The target is a regulatory helix-turn-helix protein of the LysR family, from Cupriavidus sp. YR651.

Target sequence: MDKLREMEIFVAIVDRGSLTAASEKLGMSTPAVLRALNSLEARLGAQLLVRTPRAVRLTEAATSYLEACRRILVAVTAAEDCVTESFRKNPHLQSVDA

Starting binder sequence: MSEEEESEEEREKRRKKKRLKKIMKDLKEEFKATMKDALKAAKKDDGDDDGGNSDEAEKFFNTMEEDFEDVEELFKNIADKLDEAS

Co-folded model of the target and the binder:
């Protein structure tokens, strides 16, 4: 699983407030979302979320990581827009997003 | 070297590479500030905490820094693709 993808999934869980809502938004199965979260937490050596029967709650460590993830994702989008804007100006150089 | 024969396309490419470097530089500064504040907050809570958390916190933040290095490599690859596309 790509590290940036894991960051996107984590941010979606927080934004949507549940694993199920995040999975629907991402077009992924809920087990796949859970596997990505588990992979991220294993790599970090820390829990980012505490699951209760009613809700998902952030740990204190997750607050700092969440801020970092949001800034990274915004910066990556800005960099891609910079490049895409160049290709948009030249229609012959359209790239395939597959 | 001033190259007045540079095309508009080459100037725009150079400007976009400069913008990519600025985005990465700004991100790196913000990341370092976030890490510094988080580490400082973790150390200041020693008075109430057991004190074993600082070692675990450093491992956590070292892993975040490694992830950031992968982002830097991604930006380098994006810049390289811009050169190849021209």

All structures and binding changes described here are computed predictions, not laboratory observations.

How do Glu12Gln and Phe75His rate as changes to the starting binder, our first incumbent? Very harmful, by prediction. Binder position 12 has no steady contact, but the binder's Phe75, in its second helix, rests on target Ala75, Val76 and Ala79. The variant has no reliable modelled placement on the target. Polar histidine plausibly suits that nonpolar patch poorly, though the two changes are not tested apart.

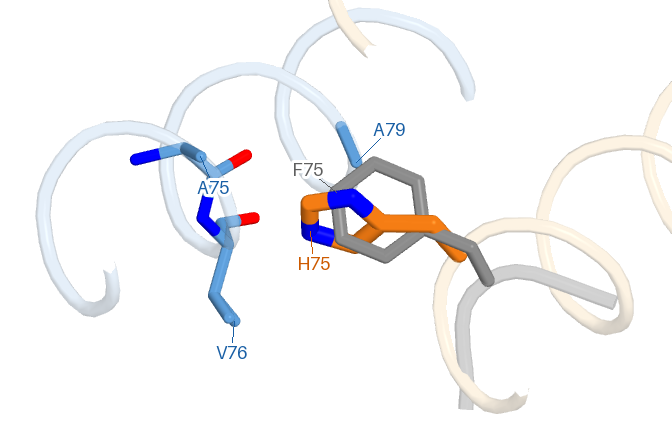
Phe75His beside target Ala75, Val76 and Ala79, with the old side chain gray, the new one orange and target residues blue. Here and below, any dashes link polar atoms that lie close in one sampled model; the text counts only contacts that most of the models share.

True or false: would Glu3Asn, Thr34Ile and Phe60Ile together outperform the incumbent? True, binding is predicted to improve, and all three are carried forward. In the binder's first helix, Thr34 only grazes target Ser64 and Glu67, whereas Ile34 packs against both and Ala68. In the second, Ile60 keeps the phenylalanine's contacts with target Ala46, Ala61 and Tyr65 but loses Leu44. Position 3 makes no steady contact. Fuller packing at 34 may help, but the credit belongs to the set.

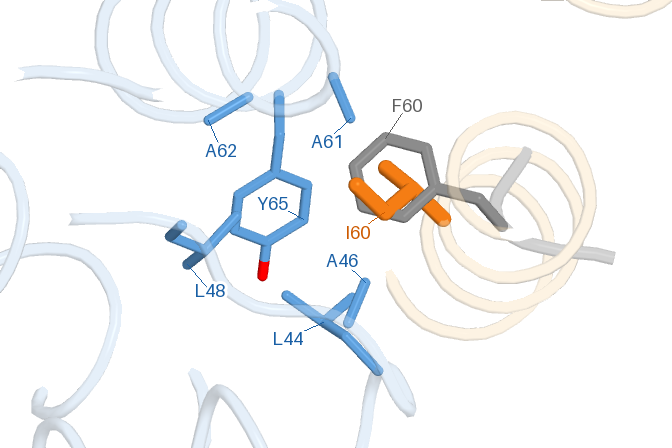
Phe60Ile among target Leu44, Ala46, Ala61 and Tyr65.

Is binding preserved with Asn53Leu, Val71Leu and Phe75His? No, it is predicted to fall sharply, and no convincing complex emerges. In the incumbent, Asn53 has no steady partner, while Val71 touches target Ile72. A longer leucine might crowd that spot, but histidine at binder position 75 is common to both failures so far, making it the stronger suspect.

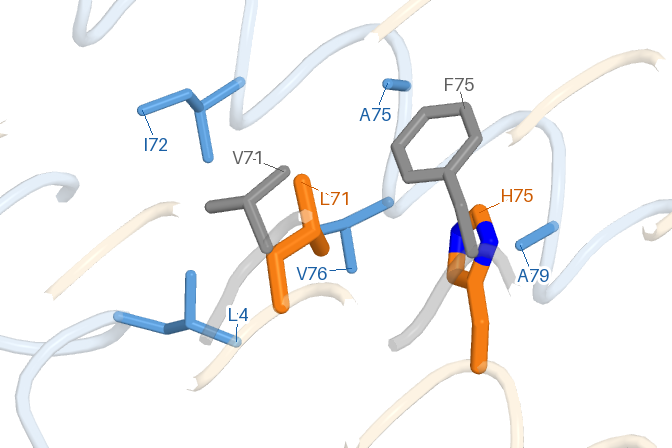
Val71Leu and Phe75His near target Ile72, Ala75, Val76 and Ala79.

Are Glu9Asp and Glu30Lys bad news for the binder? Neither good nor bad, the prediction says, so the incumbent stays. Position 9 makes no steady contact. The binder's Glu30 forms a salt bridge with target Arg71, and lysine puts a like charge there while still packing against the arginine. That bridge appears dispensable, perhaps because water competes for it.

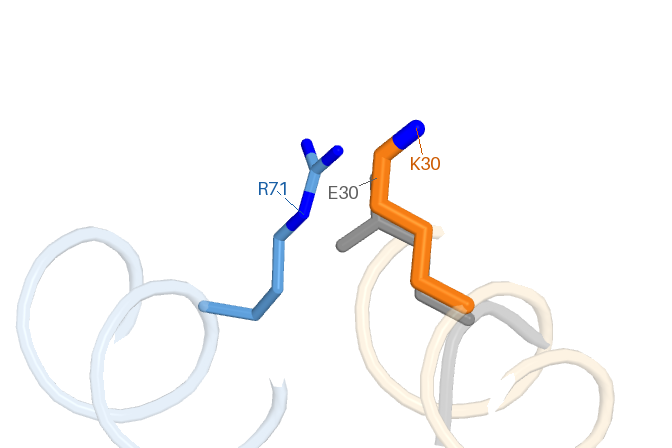
Glu30Lys beside target Arg71.

Is the variant with Arg19Lys, Asp67Leu and Asp70Ala an improvement or a regression? A large predicted regression. Binder position 19 touches target Cys82 either way. The binder's Asp67, however, forms salt bridges with target Lys3 and Arg43 and a hydrogen bond to Tyr65, and its Asp70 also pairs with Lys3. Leucine keeps a contact with target Met7 and adds Ile72, while alanine has no steady partner. Leaving the target's positive charges unpaired is the likely cost.

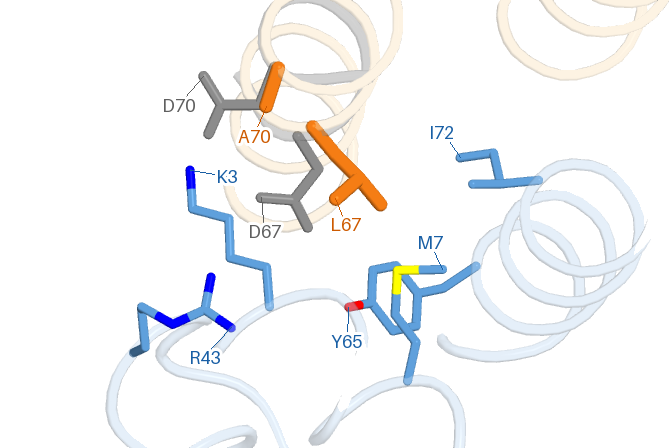
Asp67Leu and Asp70Ala near target Lys3, Met7, Arg43, Tyr65 and Ile72.

How should we rate Leu27Ser, Asp37Ser and Met64Phe? As severely harmful to predicted binding, with no dependable bound arrangement. The binder's Leu27 lies against target Arg71, Ile72 and Ala75, its Met64 lies against Ser64 and Tyr65, and its Asp37 has no steady contact. Small, polar serine could leave a hollow at 27, or a rigid ring could crowd 64. This trial cannot tell us which.

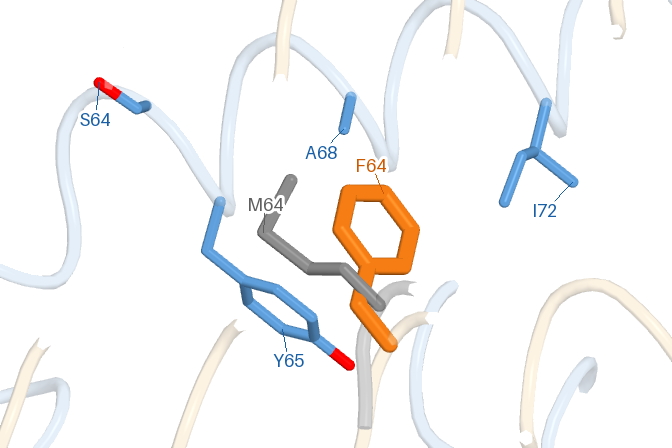
Met64Phe near target Ser64, Tyr65, Ala68 and Ile72.

Is it true that Lys16Leu with Leu82Phe would beat the incumbent? No, it is expected to underperform. Binder Leu16 keeps the lysine's contact with target Cys82 and adds Val83. Binder Phe82 reaches target Val83 and Phe87, where leucine had no steady contact. Meanwhile, the binder's Leu74 loses target Val76. Extra bulk at this end may unsettle the packing further along.

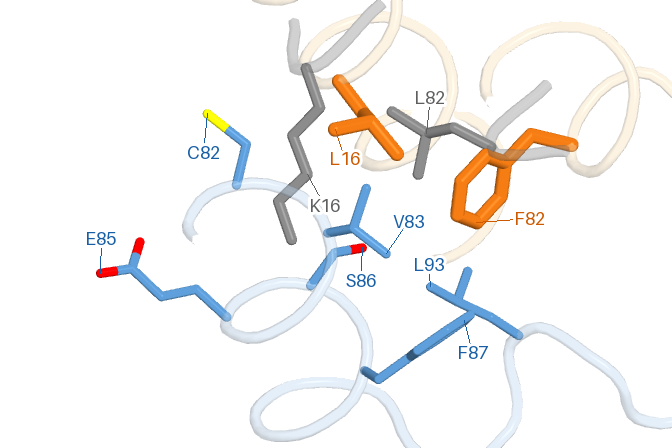
Lys16Leu and Leu82Phe near target Cys82, Val83 and Phe87.

Does binding survive Glu56Lys, Thr63Ala and Ala85Met? Yes, it is essentially preserved in the prediction, and the incumbent stands. Binder position 56 loses its contact with target Ala46, and position 85 has no steady contact either way. Alanine at 63 touches target Leu44 as threonine does, suggesting that a methyl group is enough there.

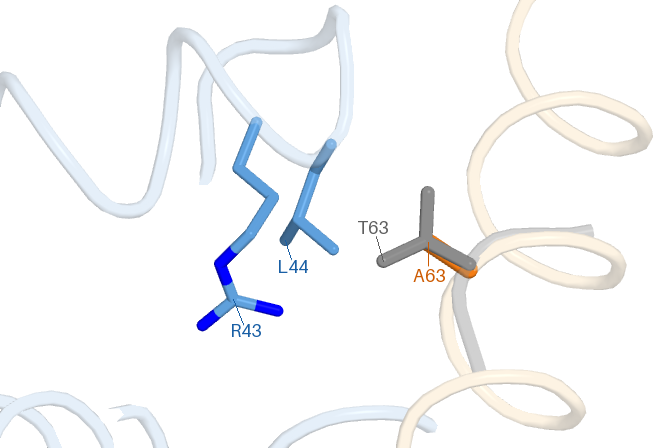
Thr63Ala beside target Arg43 and Leu44.

Do Ile60Gln and Leu74Ile spell trouble? Yes, serious trouble for predicted binding, and the binder's position becomes uncertain. Its Ile60 sits among target Ala46, Ala61 and Tyr65, a largely nonpolar site that accepts phenylalanine too. Glutamine's amide would probably be costly to bury there. Isoleucine's different branching at 74 could also disturb the contact with target Val76.

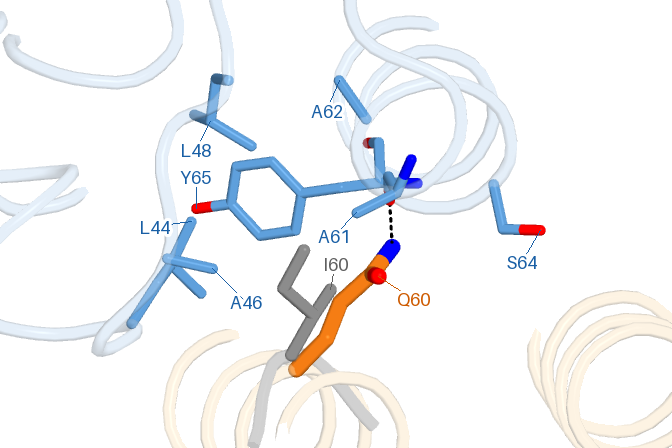
Ile60Gln among target Leu44, Ala46, Ala61 and Tyr65.

Do Glu56Gly, Asp70Glu and Leu74Lys make a step forward or back? A step back, as modelled. Binder Gly56 only brushes target Ala46, which the glutamate packs against. Glu70 keeps the salt bridge to target Lys3 but approaches the like-charged Asp2. Lys74 retains target Val76 and adds Leu4, bringing a charge beside nonpolar side chains. The binder's Met64 also loses target Ser64. Any of these could contribute.

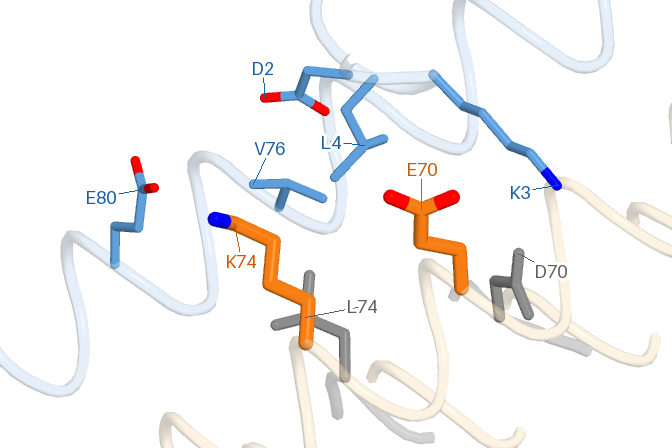
Asp70Glu and Leu74Lys near target Asp2, Lys3, Leu4 and Val76.

What rating do Thr63Ser, Asp67Leu and Phe68Leu earn? Harmful, according to the prediction. Binder Ser63 still touches target Leu44, and position 68 has no steady target contact. Leu67 packs against target Met7, Tyr65 and Ile72 but again gives up the salt bridges to Lys3 and Arg43. With the binder's Asp70 intact, the setback is smaller than in the earlier Asp67Leu trial, though the accompanying changes differ too.

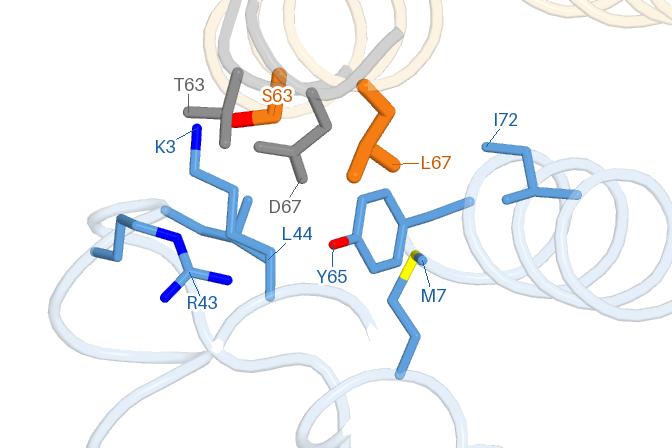
Thr63Ser and Asp67Leu near target Lys3, Met7, Arg43, Leu44 and Tyr65.

True or false: would Glu9Gln, Glu12Arg and Glu56Met surpass the incumbent? False, predicted binding is weaker. Binder positions 9 and 12 have no steady contacts before or after, and Met56 touches target Ala46 as glutamate does. The binder's Thr63 even gains target Arg43. The contacts do not explain this loss.

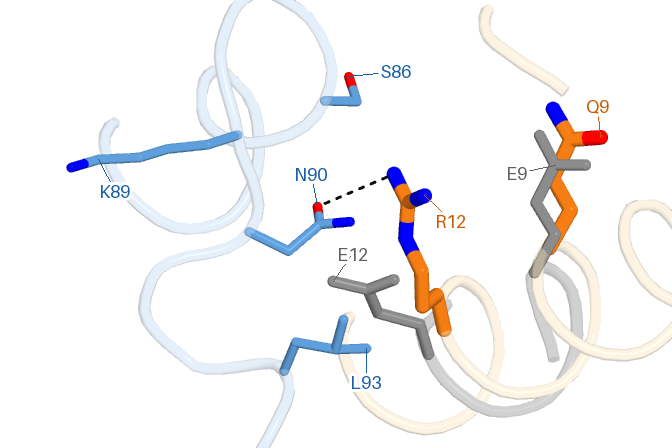
Glu9Gln and Glu12Arg with target Ser86, Lys89, Asn90 and Leu93.

Is binding maintained with Glu12Asp and Thr63Ala? Maintained and improved, by prediction, so both changes enter the incumbent. Binder position 12 still has no steady partner, and Ala63 keeps the contact with target Leu44, so the contacts offer no explanation. Alanine favors a helix more than threonine does, which might help, but the earlier variant containing Thr63Ala only tied.

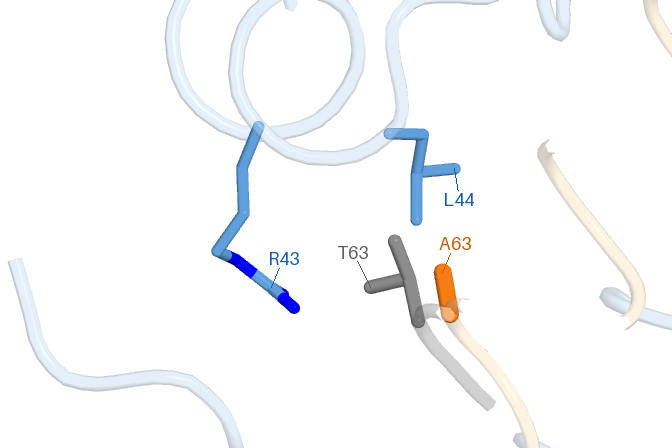
Thr63Ala next to target Arg43 and Leu44.

Would Lys59Tyr and Asp67Val be unwelcome news? Yes, predicted binding drops steeply and no credible docking remains. In the incumbent, Lys59 rests on target Gly45, in a loop, where a ring might fit awkwardly. Valine at binder position 67 cannot pair with target Lys3 and Arg43 or hydrogen-bond to Tyr65. A second nonpolar replacement now accompanies a loss, strengthening the case for aspartate.

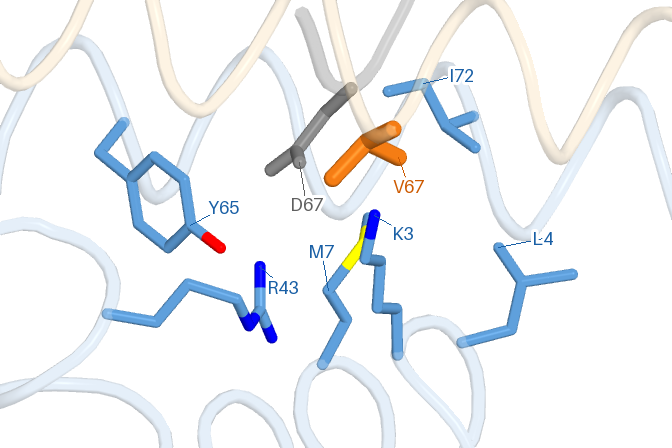
Asp67Val near target Lys3, Met7, Arg43 and Tyr65.

Do Asp12Glu, Asp45Glu and Met64Leu amount to an improvement or a regression? Neither, as predicted binding is on par, and the incumbent remains. Binder Glu12 now reaches target Lys89, and the change at 45, in the binder's loop, removes a close approach to the like-charged target Glu60. Leu64 keeps methionine's contacts with target Ser64 and Tyr65, so this site seems to accept either aliphatic side chain.

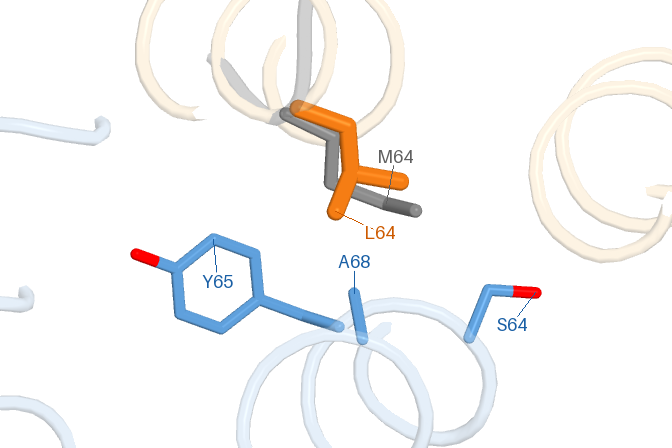
Met64Leu beside target Ser64, Tyr65 and Ala68.

How do Asp12Glu, Lys59Met and Asp70Glu rate together? Harmful, in the computed comparison. Binder Met59 still touches target Gly45, and Glu70 still pairs with target Lys3. This time Glu12 lies near the like-charged target Glu85, although the binder's Lys16 gains a salt bridge to that residue. The cause is unclear, but both variants with Asp70Glu lose ground, hinting that the shorter acid fits better.

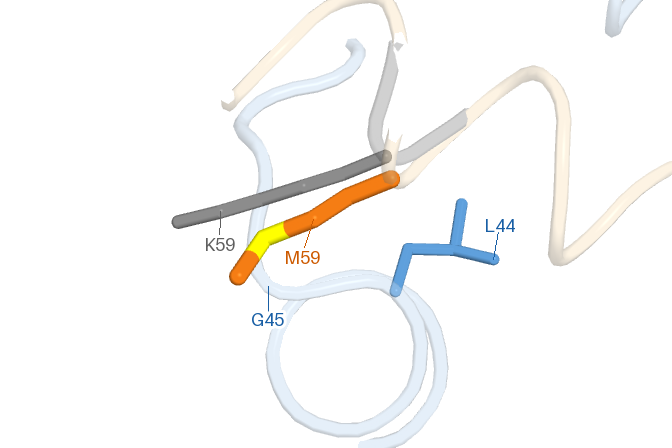
Lys59Met beside target Leu44 and Gly45.

Is it true that Ile23Tyr, Phe75Leu and Leu82Tyr would outdo the incumbent? No, the variant is predicted to do far worse, and its placement cannot be trusted. In the incumbent, Ile23 packs against target Ala75 and Ala78, Phe75 covers Ala75, Val76 and Ala79, and Leu82 touches Val83. Target alanines let the helices approach closely, so tyrosine at 23 may be too large, while leucine at 75 may cover too little. Neither idea is tested alone.

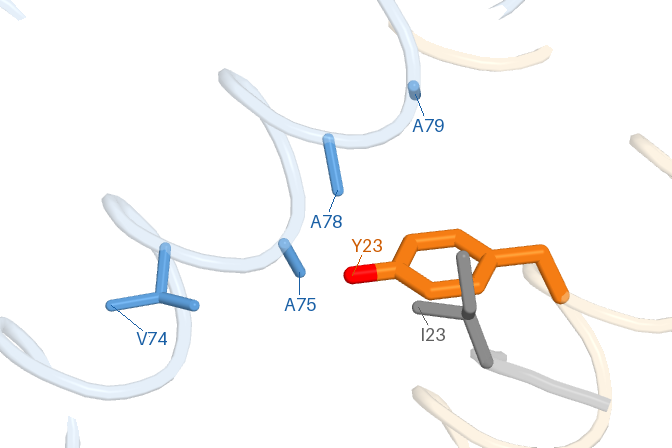
Ile23Tyr near target Val74, Ala75, Ala78 and Ala79.

Is binding retained with Ser7Ala, Ala38His and Asp46Tyr? Retained and improved, the prediction says, and all three are kept. Binder positions 7 and 46 have no steady target contacts. Ala38 scarcely reaches target Ser64, whereas His38 packs against it and forms a hydrogen bond. The binder's Phe31 also gains target Ile72, and its Met64 gains Ala68. Histidine is a plausible contributor, though its effect is not isolated.

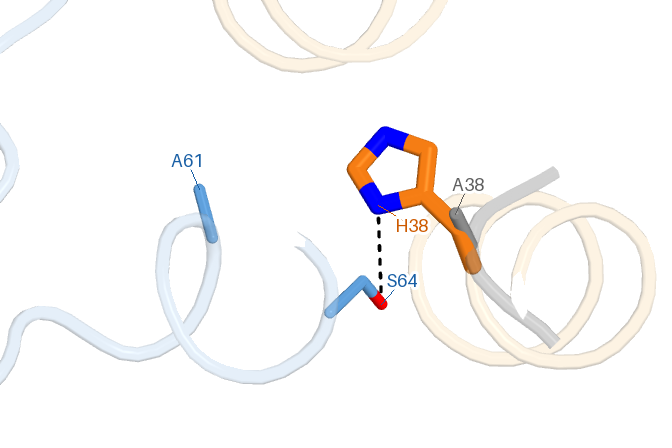
Ala38His beside target Ala61 and Ser64.

This last variant is the best overall. It carries Glu3Asn, Ser7Ala, Glu12Asp, Thr34Ile, Ala38His, Asp46Tyr, Phe60Ile and Thr63Ala, and it is predicted to bind far better than the starting design, with a confidently modelled interface.

Final binder sequence: MSNEEEAEEERDKRRKKKRLKKIMKDLKEEFKAIMKDHLKAAKKDYGDDDGGNSDEAEKIFNAMEEDFEDVEELFKNIADKLDEAS

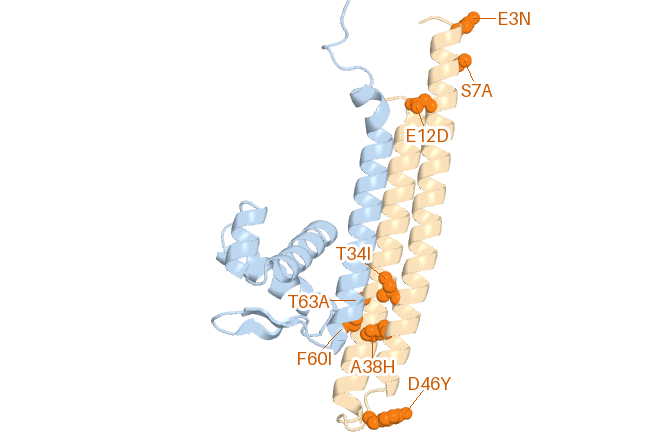
The whole final complex, with the target pale blue, the binder pale orange and side chains that differ from the start as orange spheres.

What, then, does this target want? The predictions favor two binder helices that lay nonpolar side chains along the target's alanine-rich helix, from Ala61 to Val83. Binder Ile23, Leu27, Phe31, Val71, Leu74 and Phe75 cover the middle, while Ile34, Ile60 and methionine or leucine at 64 continue the surface. Alanine suffices at binder position 63, and histidine at 38 offers target Ser64 a hydrogen bond. Alongside this packing, the predictions favor aspartates at binder positions 67 and 70, facing the basic patch of target Lys3 and Arg43. The salt bridge to target Arg71 seems to matter less.

Since every trial combines changes, the cautions are inferences. The predictions argue against nonpolar replacements at binder position 67, polar or charged side chains at 27, 60, 74 and 75, shrinking Phe75, and aromatic rings at 23, 64 and 82. They favor a close fit that keeps the aspartates paired over extra contacts alone.